The target was a putative gamma-glutamylcyclotransferase from unclassified Rhodospirillales: MDLFVYGTLMDEDVLRRVIGRPVPSAQIGVAFVDGYRRVYVKDTYFPILVAAEGGQVEGRLITGLGAEAVERLTRFEGRQFQLKRLPVRLARGRTAEVECFMPVMGITATDKEWHPDQWRRRHKRAFLSRLYI

The starting binder was a nanobody: QVQLVESGGGSVQPGESLRLSCQASGRSVDLLSMAWYRQAPGKQRELVARISTFGIKSYGDSAWGRFTISRDNTRNTVYLQMTSLNVEDTAVYYCNGEGYSLDDPGDFEEYWGRGTQVTVSS

Folding the sequences together gives this model.
């Protein structure tokens, strides 16, 4: 399975902890989704994608995920999210439809843009200390 | 043993508000994905609201904009604040919790309360 990630799973330490093993760098690439913005979920430090004409979000494409990795990722995301197919732009101008965890319930988004580097500096350590998979 | 006990149900008139409480014991609510479900007579049980272990709140279509789920870790309690109630909100409301077993790693456990009745009538 090929998976687009746009939030905390972009961080290598988070990804390794959730999957239970390192993901080889050859399986991870830069990808973009168009028509979205990445914003904070209300009262949390986590992001969500919201529709936004002309918007673009940089994330990562993780390729070659096996069934055990997918099960762990599904448990990490929880019942509020399900895999949905999403068009993404890849390197060298290529596009593909890939899986992405998207909300299946109403989640209140803010208008505050979420940035991976800010999350890593401010929240990653505390998040990892509470992450038990 | 994890136990969930709902309270705060009752009879109210349309347009009124009600707050449900779910007191947990045996495990901290901030280590569980906590939810409220409801079941009206003759209908399937439906998800009303959920708060994840990471604090992400989400709502079913019937609750969107009117209900708020919250968690108080010091009281080990989850709440459902319901506003603008209407007769279609009449149901038994159930507290739900889920998470990994502390005793058997790999086991995913689900816990249910007995429910509390909410009745909205003029």
């Amino acid at each position: 399975m090929d998976l687009f990630v746009y939030g905390t799973l972009m961080d290598e330490d988070v990804l390794r902890r959730v999957i239970g093993r390192p993901v080889p760098s050859a399986q991870i690439g830069v990808a973009f989704v168009d028509g979205y913005r990445r914003v904070y979920v209300k009262d949390t430090y986590f992001p969500i994608l919201v529709a936004a004409e002309g918007g673009q979000v940089e994330g990562r494409l993780i390729t070659g995920l096996g069934a055990e990795a997918v099960e762990r990722l599904t448990r990490f995301e929880g019942r509020q999210f399900q895999l949905k197919r999403l068009p993404v732009r890849l390197a060298r101008g290529r596009t593909a439809e890939v899986e992405c965890f998207m909300p299946v319930m109403g989640i209140t988004a803010t208008d505050k843009e979420w940035h991976p580097d800010q999350w890593r500096r401010r929240h990653k350590r505390a998040f990892l200390s509470r992450l038990y998979i | 043993q994890v136990q969930l006990v709902e309270s705060g149900g009752g009879s109210v008139q349309p347009g009124e508000s009600l707050r449900l409480s779910c007191q947990a014991s045996g495990r901290s609510v901030d280590l569980l994905s906590m939810a409220w479900y409801r079941q009206a007579p003759g209908k399937q049980r439906e998800l009303v609201a959920r708060i994840s272990t990471f604090g992400i709140k989400s709502y079913g279509d019937s609750a969107w904009g009117r209900f708020t789920i919250s968690r108080d870790n010091t009281r080990n309690t989850v709440y459902l604040q319901m506003t603008s109630l209407n007769v279609e909100d009449t149901a038994v409301y159930y507290c739900n919790g889920e998470g990994y077993s502390l005793d058997d790693p790999g086991d995913f456990e689900e816990y249910w309360g007995r429910g509390t009745q909410v009745t909205v009538s003029s």

Numbering is sequential along each chain, with no antibody scheme applied. The site combined a loop bearing target Arg79 and Gln80, a hydrophobic patch including Phe46, Phe76 and Phe127, and the helical Arg75. From the binder's CDR2, Phe54 rested on the patch while Arg50, Ile56 and Ser58 gathered around target Gln80. From CDR3, Glu98 and Glu110 formed salt bridges with target Arg79, and Tyr100 met target Arg75.

All structures and outcomes here were computed by a model, not measured. Each mutant was built on the current lead, initially the starting nanobody, and compared with it.

With L31Y + F108W, the modelled interface improved greatly. Neither Leu31 in CDR1 nor Phe108 in CDR3 had made a lasting contact. Now Tyr31 lay against target Arg130 and Tyr132, and Trp108 against Arg75, while the backbone of binder Gly106 gained a hydrogen bond to Arg75. Broad aromatic rings suit arginine's flat, charged end, so either mutation could have helped. This became the current lead.

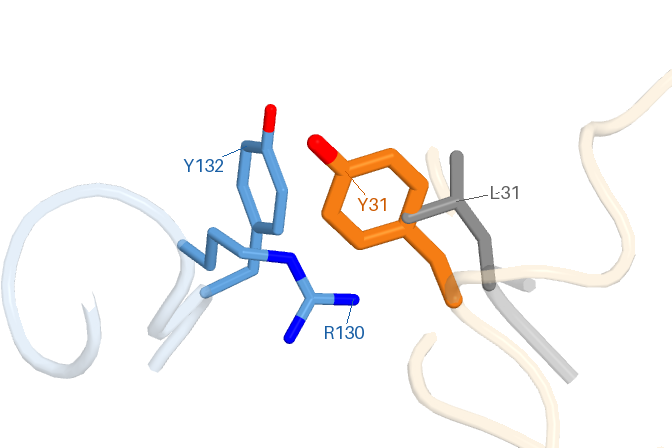
L31Y is shown with target Arg130 and Tyr132, the old side chain in gray, the new one in orange and target residues in blue. Here and below, any dashes link polar atoms that lie close in one sampled model; the description keeps to bonds found in a majority of the models.

Y31G + R50K was predicted to bind far worse, and the model could not place it reliably. Glycine removed the ring beside target Arg130 and Tyr132. Lysine preserved the positive charge near target Arg79 but lacked the flat guanidinium of Arg50, which had leaned on Arg79 and Gln80. Either loss might have mattered.

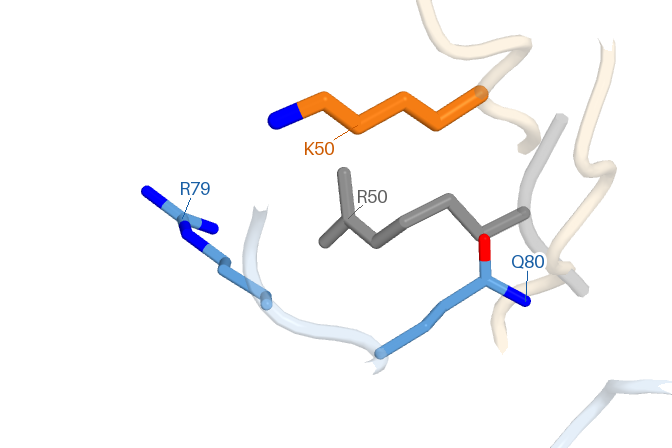
R50K is shown with target Arg79 and Gln80.

I56N + G106S was much less likely to bind, by the model, and had no dependable pose. Binder Ile56 had nestled among target Val41, Gln80, Phe81 and Ile107, largely nonpolar surroundings that probably suited asparagine poorly. Serine may also have restricted the CDR3 backbone where it bonded to target Arg75.

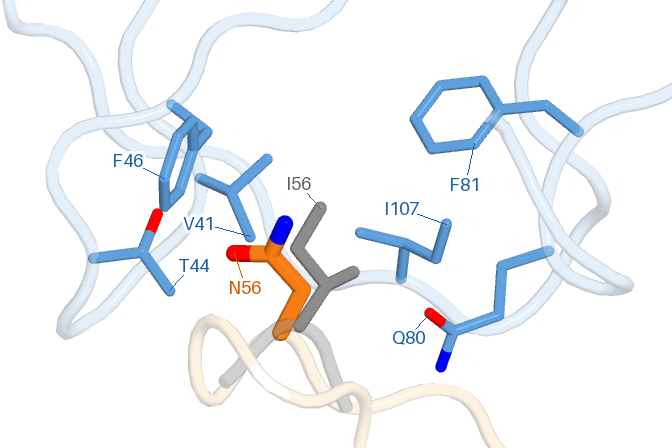
I56N is overlaid on the earlier pose, among target residues including Val41, Gln80, Phe81 and Ile107.

I56L + D107N was predicted to be neutral. Leu56 kept isoleucine's neighbors and its backbone hydrogen bond to target Gln80, suggesting that a similar hydrophobic side chain could serve. In CDR3, Asp107 had only grazed target Arg75, and Asn107 made no lasting contact. Elsewhere, binder Thr53 gained a backbone bond to target Arg130 and binder Gly106 lost its bond to Arg75. The current lead stayed.

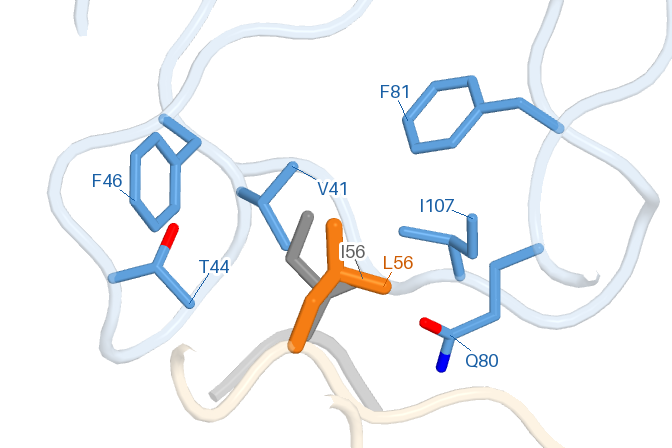
I56L is shown among target residues including Val41, Gln80, Phe81 and Ile107.

D30I + F54A was predicted to be strongly deleterious, leaving the binding mode uncertain. Isoleucine could not reproduce the salt bridge from CDR1 Asp30 to target Arg130. Alanine removed the ring that had sat against target Phe46, Phe76 and Phe127. A charge pair and an aromatic contact went together, so their costs could not be separated.

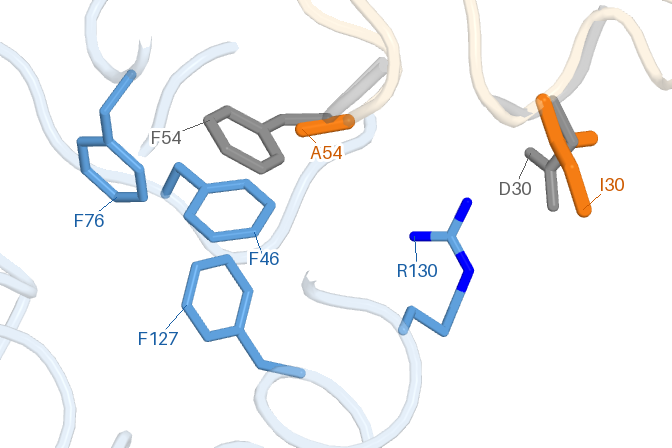
F54A and D30I are overlaid on the earlier pose, with target Phe46, Phe76, Phe127 and Arg130.

For R50Q + S58E, the modelled interface deteriorated sharply, and no convincing arrangement emerged. Glutamine removed the like-charge pairing of binder Arg50 with target Arg79, but also changed a side chain that had lain against Arg79 and Gln80. The small Ser58 had hydrogen-bonded to target Gln80, and a longer, charged glutamate may not have fitted there.

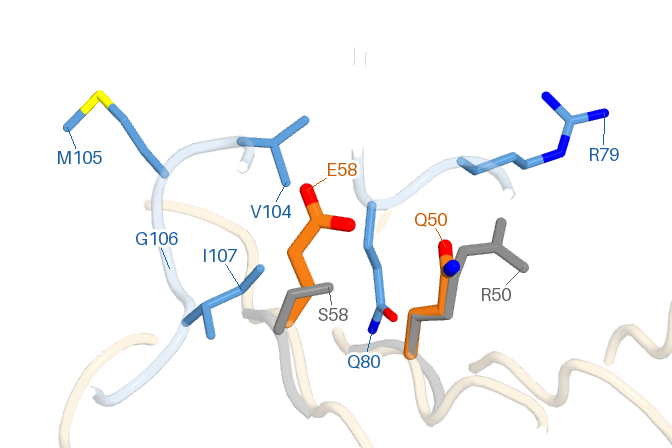
S58E and R50Q are overlaid on the earlier pose, near target Arg79, Gln80, Met105 and Ile107.

F54L + S58K was also far less likely to bind, by the model, which found no trustworthy pose. Leucine kept binder position 54 hydrophobic but offered no ring to the target's phenylalanines. Lysine, like glutamate before it, replaced the serine at target Gln80 with a long, charged chain. Size might have mattered more than the sign of the charge, though neither was tested alone.

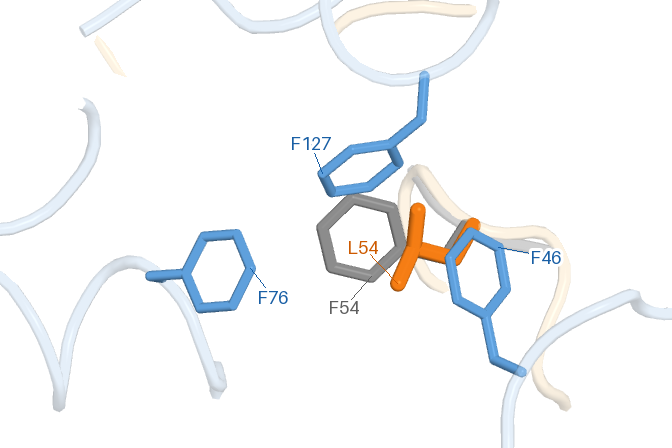
F54L is overlaid on the earlier pose, with target Phe46, Phe76 and Phe127.

Y31D + S52Y was predicted to bind much worse and could not be positioned with confidence. Aspartate offered target Arg130 an opposite charge but gave up the ring contact with it and Tyr132. In CDR2, Ser52 had only brushed target Gln80, and a bulky tyrosine may have crowded that spot.

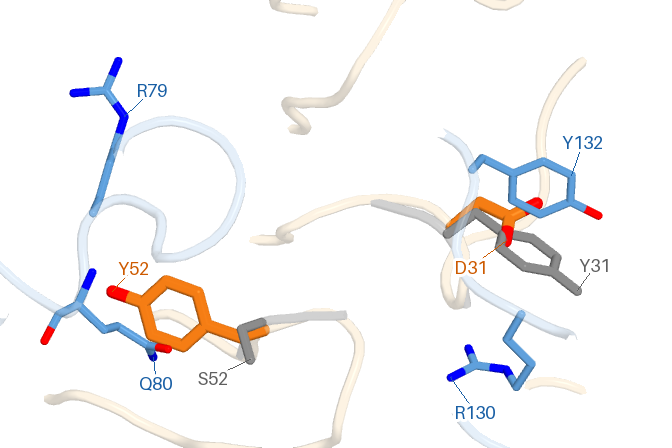
S52Y and Y31D are overlaid on the earlier pose, with target Arg79, Gln80, Arg130 and Tyr132.

With Y31F + I51R, the modelled interface deteriorated severely, again without a reliable pose. Phenylalanine removed only the hydroxyl from the ring beside target Arg130 and Tyr132, and binder Ile51 had scarcely reached Gln80, so the contacts explained little. This isoleucine usually points into a nanobody's core, where arginine could have disturbed CDR2.

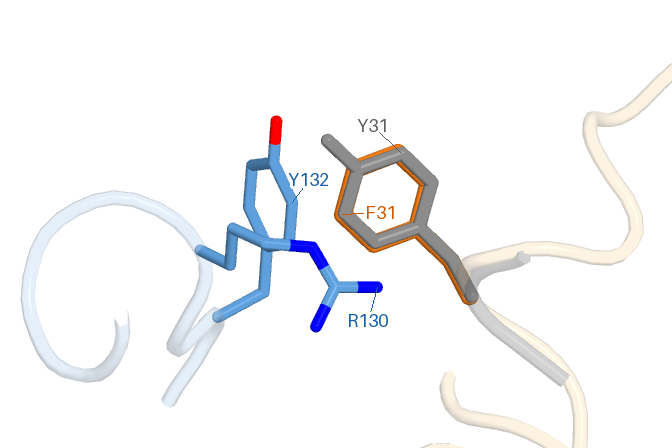
Y31F is shown with target Arg130 and Tyr132.

E98W + E110D was predicted to be highly deleterious, and its placement was unresolved. Tryptophan removed the acid through which binder Glu98 had paired with target Arg79, and added considerable bulk. Binder Glu110 was by then only marginally in contact with Arg79, so the change at position 98 seemed the likelier cause.

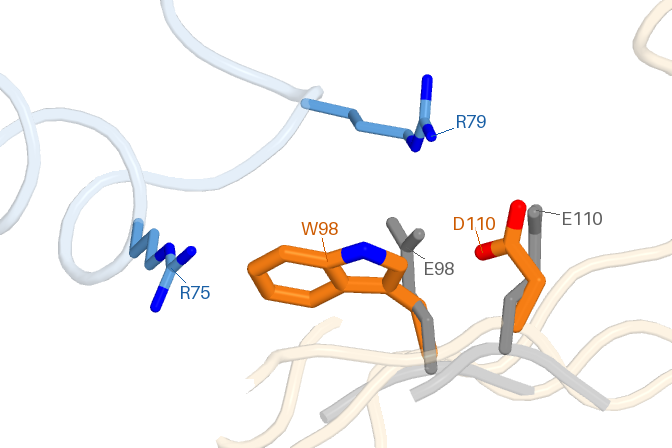
E98W and E110D are overlaid on the earlier pose, with target Arg75 and Arg79.

T53R + L102E was predicted to bind better. In CDR2, Thr53 had hardly touched target Arg130, whereas the longer Arg53 hydrogen-bonded to the backbone of target Tyr132. Binder Phe54 also picked up target Leu131. In CDR3, Glu102 just reached Tyr132, where leucine had made no lasting contact. The new contacts pointed toward arginine, a good donor to backbone carbonyls, without isolating its effect. The mutant became the current lead.

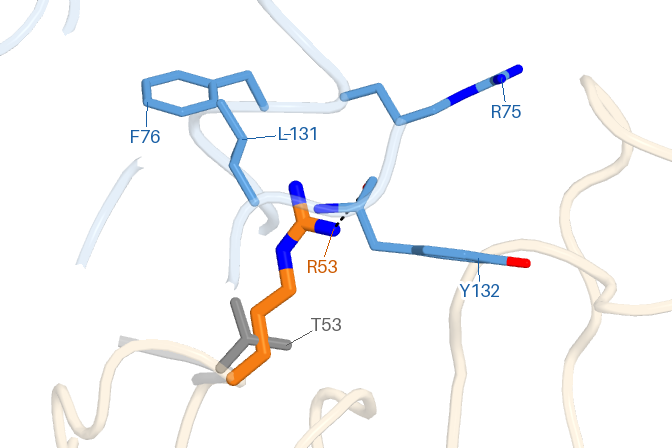
T53R is shown with target Arg75, Phe76, Leu131 and Tyr132.

S33D + S52N was more likely to bind, by the model. Asn52 lay against target Gln80 and hydrogen-bonded to it, where serine had fallen short. Its amide apparently added reach without tyrosine's bulk. In CDR1, Asp33 grazed target Gly78, while Ser33 had had no steady partner. Binder Arg53 now bonded to the backbone of target Arg75 and Phe76, perhaps steadied by the new acid. Both mutations were carried into the current lead.

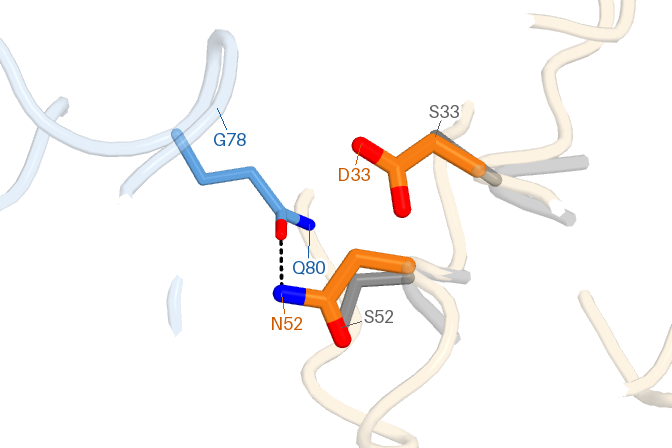
S52N and S33D are shown with target Gly78 and Gln80.

For Y100E + W108K, the modelled interface deteriorated greatly. Binder Tyr100 had spanned target Arg75, Tyr132 and Ile133, but glutamate kept only a faint contact with Ile133. Lys108 still touched Arg75, though with a like charge in place of a ring. Binder Arg53 lost its bonds to the Arg75 and Phe76 backbone, and Glu98 no longer lay against target Arg79, suggesting a wider loosening.

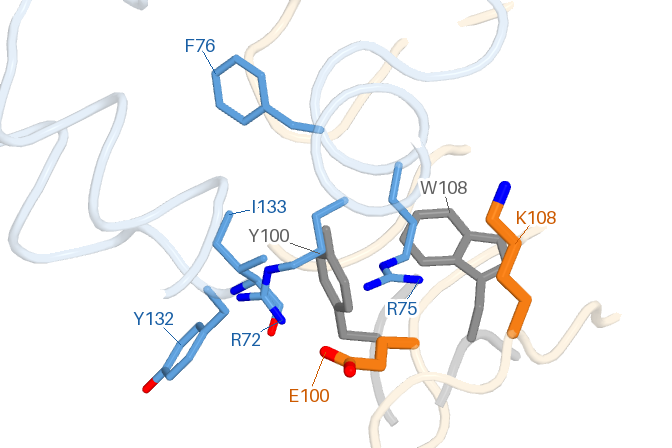
Y100E and W108K are shown with target Arg72, Arg75, Phe76, Tyr132 and Ile133.

D33L + G106Y was predicted to bind far worse, with no credible pose. Leucine put a nonpolar group where binder Asp33 had bordered target Gly78. Tyrosine replaced the flexible binder glycine whose backbone bonded to target Arg75. That bond had been lost without penalty in I56L + D107N, so crowding or loop strain seemed more plausible than its loss alone.

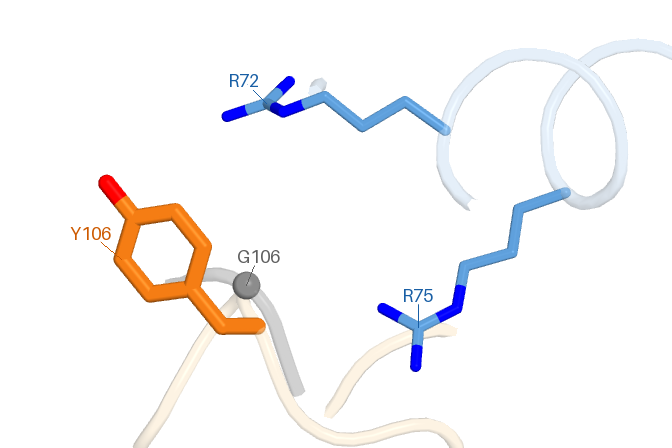
G106Y is overlaid on the earlier pose, with target Arg72 and Arg75.

Y100P + W108F was predicted to be deleterious. Pro100 retained target Tyr132 and Ile133 but missed Arg75, while Phe108 still met Arg75 with a smaller ring. Binder Arg53 lost its bond to the Arg75 backbone. The decline was milder than with Y100E + W108K, perhaps because more of the nonpolar contact survived.

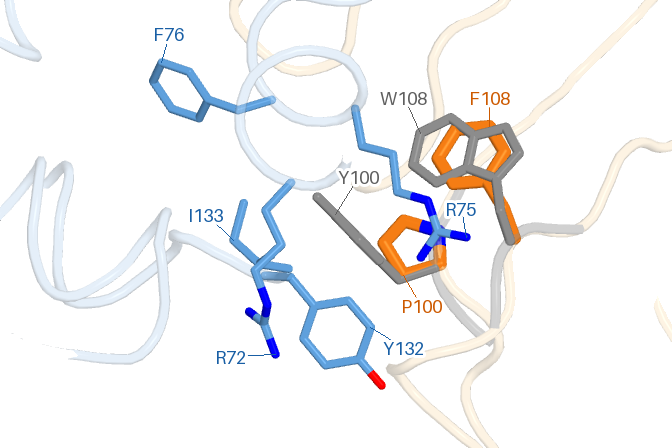
Y100P and W108F are shown with target Arg72, Arg75, Phe76, Tyr132 and Ile133.

The best design overall carried L31Y + S33D + S52N + T53R + L102E + F108W. It had a confidently modelled interface and was predicted to bind far better than the start: QVQLVESGGGSVQPGESLRLSCQASGRSVDYLDMAWYRQAPGKQRELVARINRFGIKSYGDSAWGRFTISRDNTRNTVYLQMTSLNVEDTAVYYCNGEGYSEDDPGDWEEYWGRGTQVTVSS

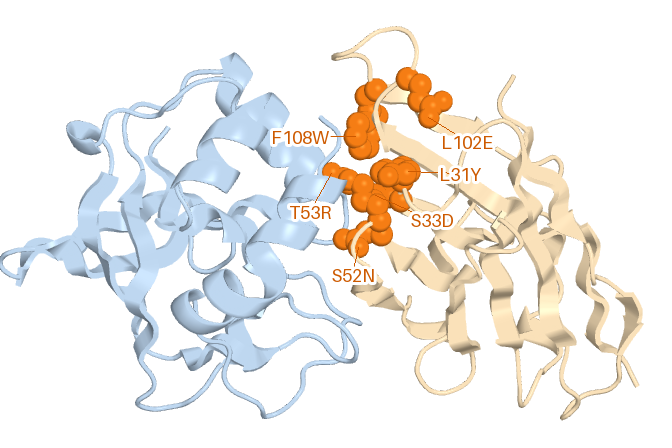
The final complex is shown with the target in pale blue, the binder in pale orange and the side chains that differ from the start as orange spheres.

Because mutations came in pairs, the preferences at single positions remained inferences. The predictions favored a CDR2 with phenylalanine at 54 on the target's aromatic patch, and isoleucine or leucine at 56 beside target Val41, Phe81 and Ile107. Around target Gln80 they favored the binder's Arg50 and compact hydrogen-bonding residues, Asn52 and Ser58, with Arg53 reaching the backbone of target Arg75 and Phe76.

The target's arginines were best met, in the model, by acids and broad rings: binder Asp30 for Arg130, Glu98 for Arg79, and Tyr100 and Trp108 for Arg75, with binder Tyr31 resting on target Tyr132. The predictions argued against shrinking or removing those rings, giving up those salt bridges, or making binder position 56 polar. They also disfavored long, charged side chains at binder positions 51 and 58, a bulky ring at 52, and replacing the binder's Gly106.